Researcher: The binder covers a patch of the ribosomal silencing factor RsfS from Tissierellia, where largely hydrophobic strands are bordered by loops and helical residues.

The target sequence is: MEKVELTGKLKIIDQSAEAKGGADIQVLDIRQMTSIADYFVIVSGNSTPQLNAIAEEIEDNMAEAGYETYHHEGNGMSRWIVLDYGDIIVHIFHREMREFYNLERLWTQDFKEETE

The starting minibinder, 68 residues long, is: SRRELRRRLNRARARAAVALAFFEEFAGDAEAAREIVRDFRRDIAPTLEGEDRRETDEAVRAIERLLQ

Predicted structure:
């Protein structure tokens, strides 16, 4: 039962998603792969309205804390929503999309270069 | 200004497209990731200037290395 320690913006995002029933919340440190952002946050939802509610709650609480959403792409009907905060990119997925990815496993295997 | 707003929008769309490509690679759908990268280079990259272009080009190259 390992948790990434969450502070600041990541804590707000986690609590906001949880408040709207977001599931399987994961925080991925992507600094070693690219400079585009520091973290991906991945959240699952079960329905179009829930995906929209999770996104809205995150945006509302982040804004209240002084963090404006840089960009919002997608919606619940697209089954995928992206909220871009610059250093953090939040991904909200429909649960049905979740079954074909094991994010923990993908993270641990996919960045090895098998060099000779 | 409207020009600045368009610039910010183009950058944000580019960052979202790159994030989607990373996600598709993480999900194991390399063909979807390749298509996103191809579409990005054709349609979105030309709308980017300066640092916005360099930042997303670096990320796309990182994705392309994963896709090899």

What is the basis for comparing its variants?

Modeller: All structures and effects on binding are computed, not measured. Each design makes one or more substitutions in the running best binder and is compared with it.

Researcher: Where does R to K at position 13 land relative to the starting design?

Modeller: Below it, as predicted. This helix 1 substitution keeps the positive charge, but neither design has a reliable placement on the target, so contacts cannot explain the drop.

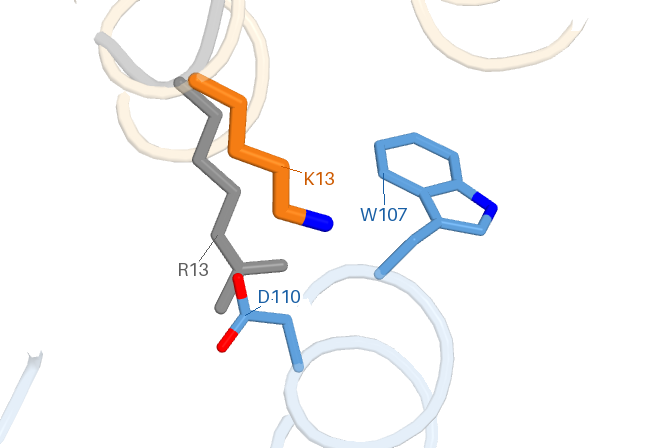
R to K at position 13 near target W107 and D110, with the old side chain gray, the new one orange and target residues blue. The close-ups each come from a single predicted structure, whose polar contacts are dashed; the discussion ignores those that don't recur across predictions.

Researcher: How does predicted affinity change with A to L at position 19 plus F to I at position 23?

Modeller: It falls. Helix 1 gains bulk at one site and loses an aromatic ring at the other. The pose is uncertain before and after, and the two effects cannot be separated.

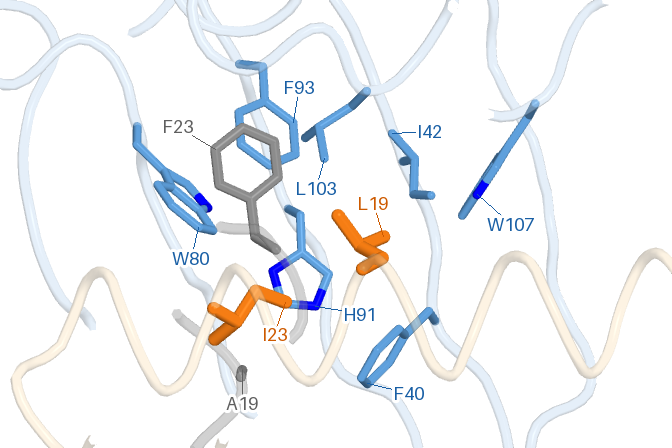
A to L at position 19 and F to I at position 23, with target F40, I42, H91 and F93.

Researcher: Is a design with R to N at position 15 and F to L at position 26 stronger or weaker?

Modeller: Weaker, by prediction. Helix 1 gives up a charge and a ring, but with no dependable pose for either design, I cannot name a lost contact.

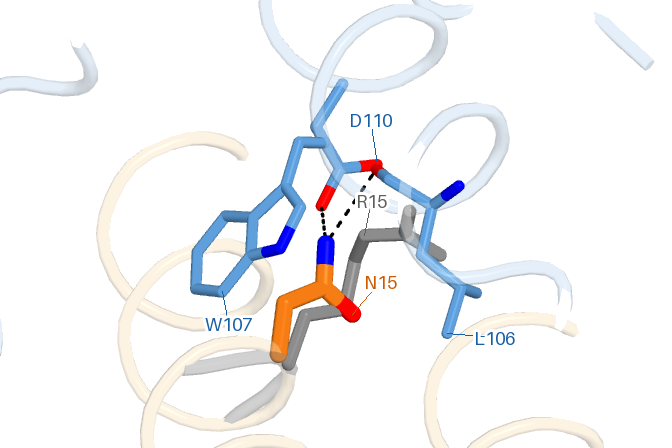
R to N at position 15, with target L106, W107 and D110.

Researcher: Where does F to Y at position 26 land?

Modeller: Below the running best in the predictions. Tyrosine adds a hydroxyl to this helix 1 ring, whose surroundings are unresolved in both designs.

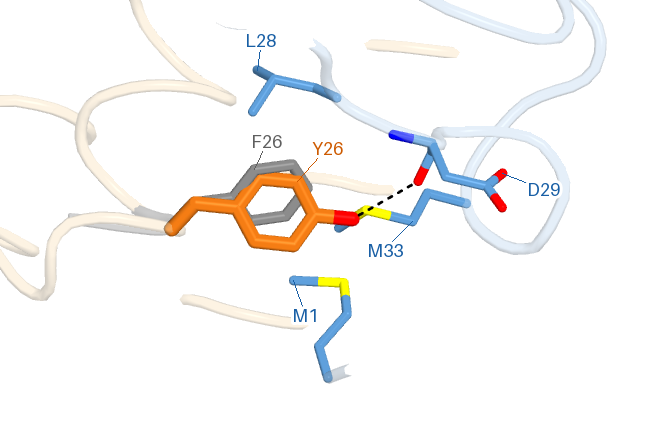
F to Y at position 26, with target L28, D29 and M33.

Researcher: Describe the effect of F to D at position 22.

Modeller: Predicted affinity falls. A large hydrophobic side chain on helix 1 becomes a small acid, though neither model settles where it sits against the target.

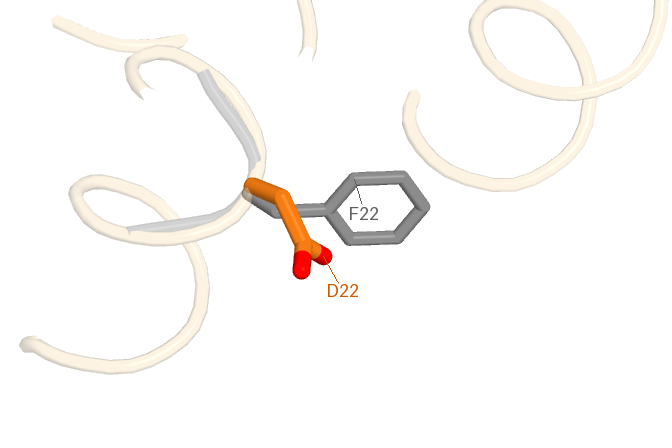
F to D at position 22, with no target residue near enough to be drawn.

Researcher: Is binding stronger or weaker with R to L at position 8 and L to S at position 66?

Modeller: It is expected to be weaker. Helix 1 loses a charge and helix 3 a hydrophobic side chain. The placement remains too uncertain to give a reason, and the starting design is still the running best.

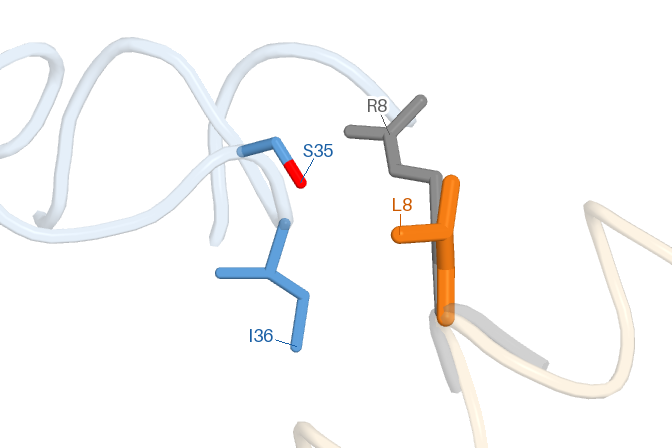
R to L at position 8, with target S35 and I36.

Researcher: Where does A to S at position 19 land?

Modeller: Far above the running best in the predictions, and it is carried forward. The alanine design has no reliable pose, whereas binder S19 rests against target F40 and hydrogen bonds to target H91. I infer that serine is small enough to fit against the strands while offering the histidine a polar partner, which alanine cannot do.

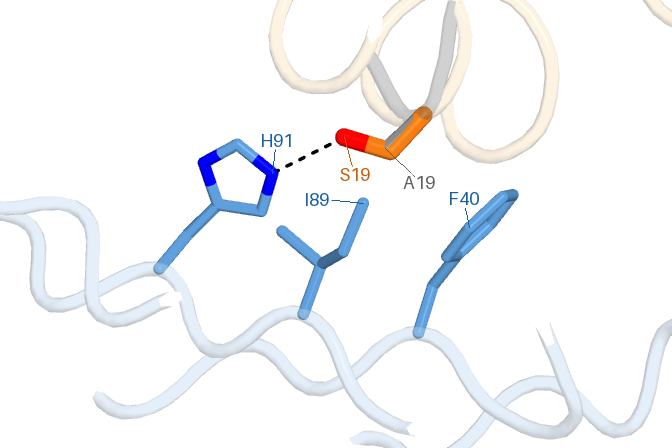
A to S at position 19, with target F40, I89 and H91.

Researcher: What happens with R to M at position 15 and F to V at position 23?

Modeller: Predicted affinity falls sharply. In the running best, binder R15 forms a salt bridge with target D84, hydrogen bonds to the backbone of target I36 and G86, and lies against both and I89. Binder F23 contacts target Q26, L28, F40, V41 and I42. Methionine cannot reproduce those polar bonds and valine has less reach, so either could explain why the pose becomes uncertain.

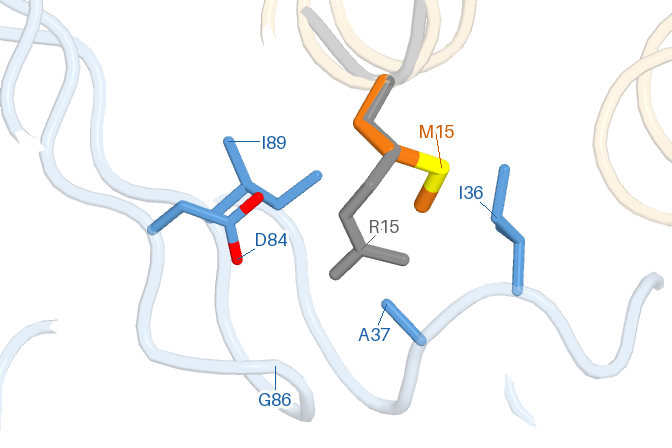
R to M at position 15, with target I36, D84, G86 and I89.

Researcher: Does A to Y at position 12 with S to M at position 19 give a stronger or weaker binder?

Modeller: A much weaker one, as modelled, with no trustworthy pose. Beforehand, binder A12 on helix 1 sits against target H71, and binder S19 bonds to target H91. Both replacements are bulkier and the serine hydroxyl is gone, so crowding or the missing bond could be responsible.

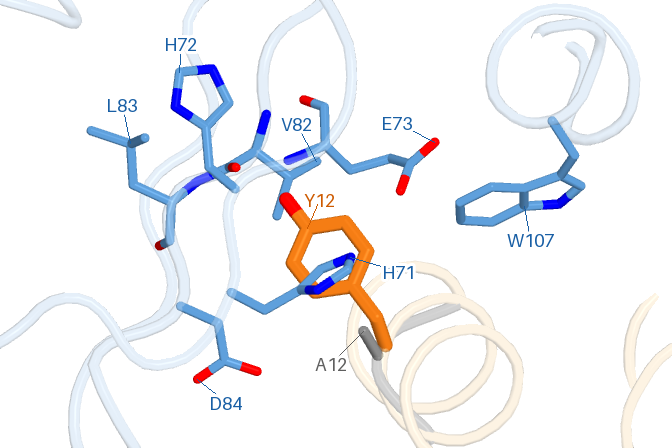
A to Y at position 12, with target H71, E73, V82 and D84.

Researcher: Where does E to P at position 24 land?

Modeller: Far below the running best, by prediction. Binder E24 leans on target Y101, while the proline design cannot be placed reliably. Proline lacks a backbone amide hydrogen and probably distorts helix 1.

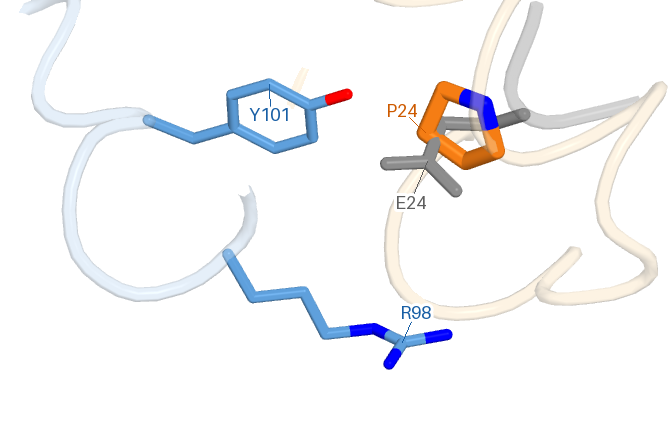
E to P at position 24, with target R98 and Y101.

Researcher: Describe the effect of F to D at position 22, now that the binder carries S19.

Modeller: Predicted affinity drops steeply. Binder F22 nestles among target I30, M33, T34 and F40, and with aspartate no clear pose remains. This mostly nonpolar patch likely offers little compensation for pulling a charge out of water.

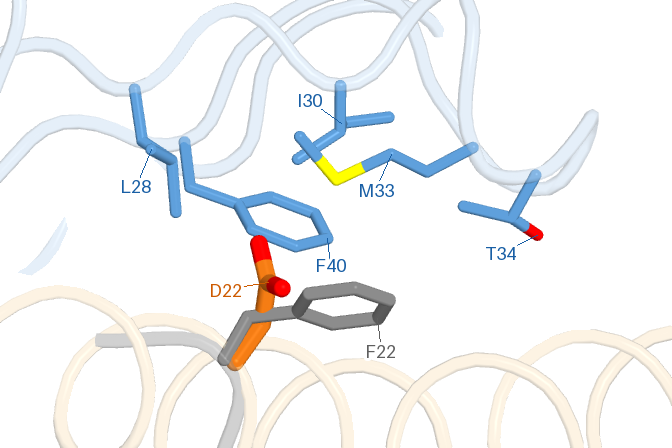
F to D at position 22, with target I30, M33, T34 and F40.

Researcher: Is the design with R to T at position 15 stronger or weaker?

Modeller: Much weaker in the predictions, and its placement is uncertain. Threonine is neutral and presumably too short to replace arginine's bonds to target D84 and the loop backbone. This substitution comes alone, so the cost belongs to position 15.

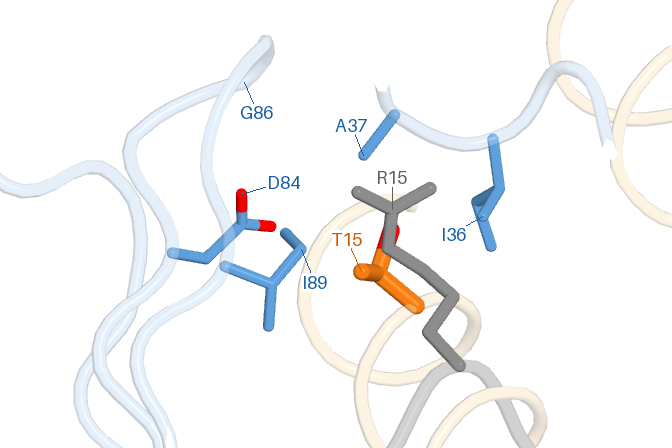
R to T at position 15, with target I36, D84, G86 and I89.

Researcher: Where does L to R at position 9 land?

Modeller: Above the running best in predicted binding, so it is kept alongside S19. On helix 1, leucine only grazes target H71 and E73, whereas arginine lies against target D110. A long, positive side chain plausibly suits that acidic neighbour, although no salt bridge is modelled.

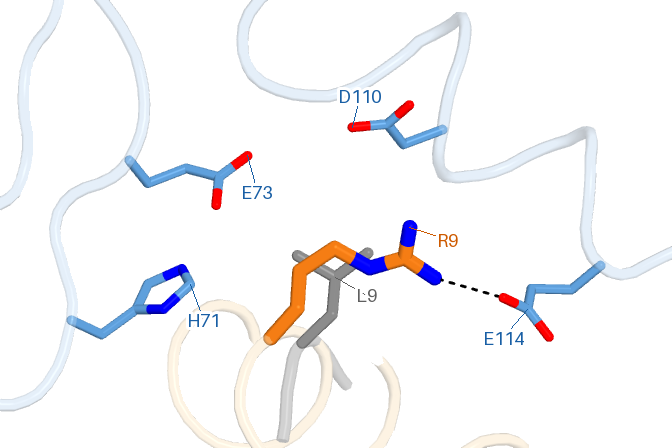
L to R at position 9, with target H71, E73, D110 and E114.

Researcher: How does predicted affinity respond to R to M at position 13?

Modeller: It holds steady, and the substitution is not kept. Binder R13 touches target W107 and forms a salt bridge with target D110. Methionine loses the bridge but contacts target E73, L106 and W107, which may be an even trade.

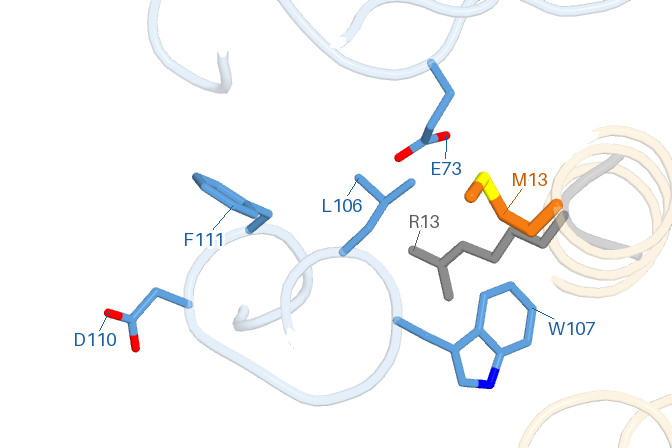
R to M at position 13, with target E73, L106, W107 and D110.

Researcher: Is binding stronger or weaker with D to M at position 43?

Modeller: Neither, as predicted, so the running best stands. Binder D43 on helix 2 sits near the similarly charged target E104, and methionine rests against that residue instead. Removing the apparent repulsion brings no clear gain, which the contacts do not explain.

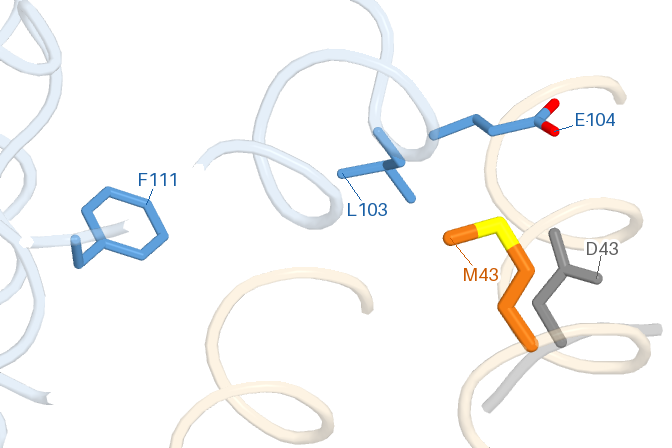
D to M at position 43, with target L103, E104 and F111.

Researcher: Where does F to T at position 23 with A to V at position 59 land?

Modeller: Below the running best, by prediction. Threonine retains target L28, F40 and I42 but loses Q26 and V41. On helix 3, valine keeps alanine's contact with target I36 and adds T34. Elsewhere, binder A16, S19 and E55 gain target W80, I89 and I36, respectively. Binder R13 leaves target W107, while target T34 loses its packing with binder F22 and its hydrogen bond with binder E58. Less hydrophobic cover on the strands may matter, but neither substitution is isolated.

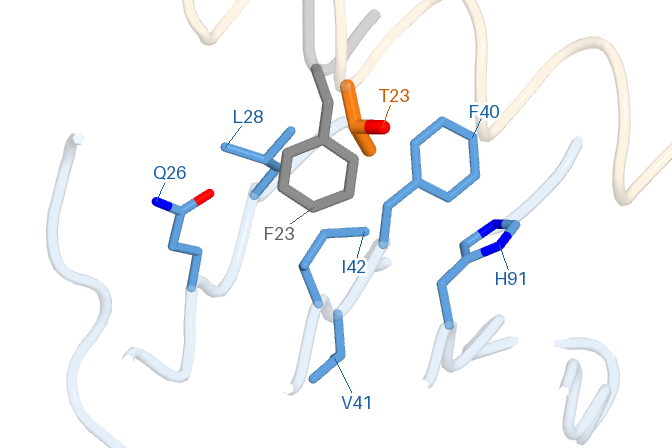
F to T at position 23, with target Q26, L28, F40, V41 and I42.

Researcher: Describe the effect of R to E at position 13.

Modeller: Predicted affinity is about unchanged, and arginine stays. Glutamate still touches target W107 but loses the bridge to target D110, and binder L20 loses contact with target Y101. Since methionine is also tolerated here, that salt bridge seems to contribute little.

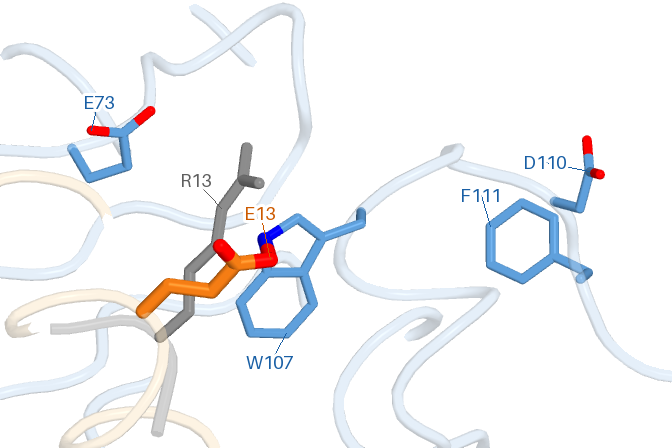
R to E at position 13, with target E73, W107 and D110.

Researcher: Does R to K at position 65 make the binder stronger or weaker?

Modeller: Neither: it is predicted to be on par and is not kept. This helix 3 arginine only brushes target M33, and lysine makes no consistent contact, suggesting a peripheral position.

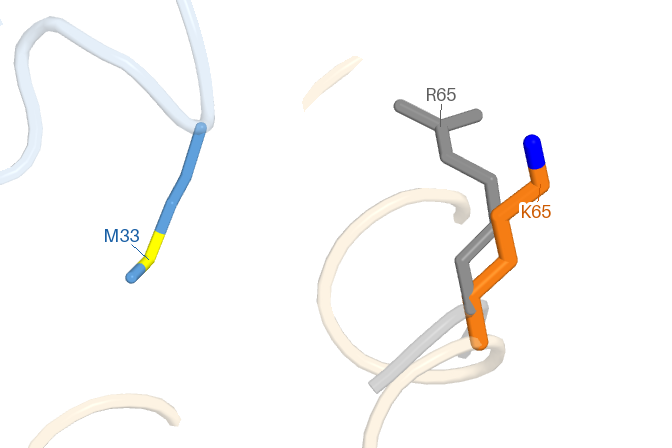
R to K at position 65, with target M33.

Researcher: Where does A to G at position 12 with F to L at position 23 land?

Modeller: Far above the running best in the predictions, and both substitutions are kept. Glycine only skims target H71, where alanine sits against it. Leucine keeps target I42 and exchanges Q26, L28, F40 and V41 for H91, F93 and L106. The pose shifts: binder V18, S19 and F26 gain target I36, I89 and I30, respectively, while binder R13 loses target W107 and binder F22 loses target M33. The smaller residues may let helix 1 settle into a better fit, but neither can be credited alone.

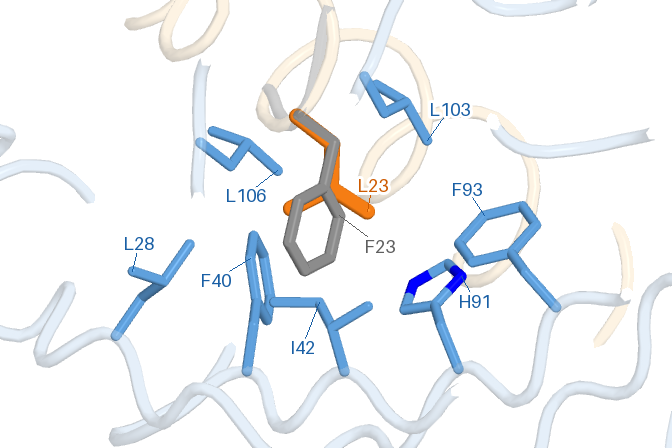
F to L at position 23, with target F40, I42, H91, F93 and L106.

Researcher: Which design is best overall?

Modeller: The one combining L to R at position 9, A to G at position 12, A to S at position 19 and F to L at position 23. Its predicted binding is far better than the starting design's, and its interface is modelled with confidence.

Its sequence is: SRRELRRRRNRGRARAAVSLAFLEEFAGDAEAAREIVRDFRRDIAPTLEGEDRRETDEAVRAIERLLQ

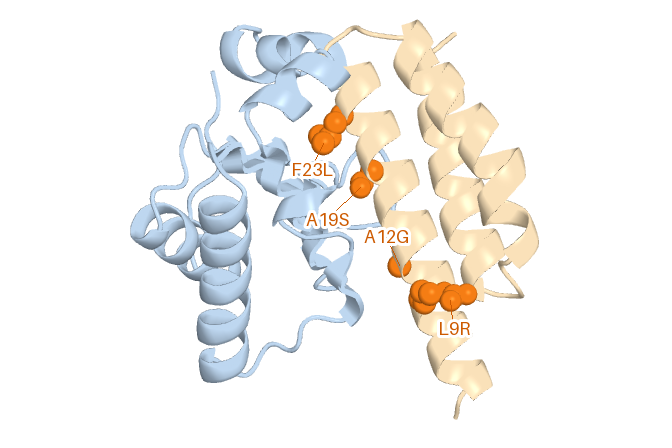
The whole final complex, with the target pale blue, the binder pale orange and side chains that differ from the start as orange spheres.

Researcher: What does this target want from a binder?

Modeller: The predictions favor a helix lying across the strands with two polar anchors. One is arginine at position 15, reaching target D84 and the backbone of I36 and G86. The other is a small hydroxyl-bearing residue, serine, at position 19, bonding to target H91.

Around these they favor hydrophobic side chains: binder F22 on target T34 and F40, binder L20 on target W80, F93 and Y101, and binder F26 on target L28, I30, M33, F40 and F111. Leucine at position 23 is favored together with glycine at position 12, and arginine is preferred to leucine at position 9. At the edges, binder D29 and E58 hydrogen bond to target N102 and T34, respectively, though no substitution tests them.

Once the pose is defined, binder positions 13, 43 and 65 tolerate the substitutions tried. The predictions argue against shortening and neutralizing position 15, an acid at position 22 and proline at position 24. Bulk at positions 12 and 19 and beta-branched residues at position 23 also look unfavorable, although that evidence comes only from paired substitutions.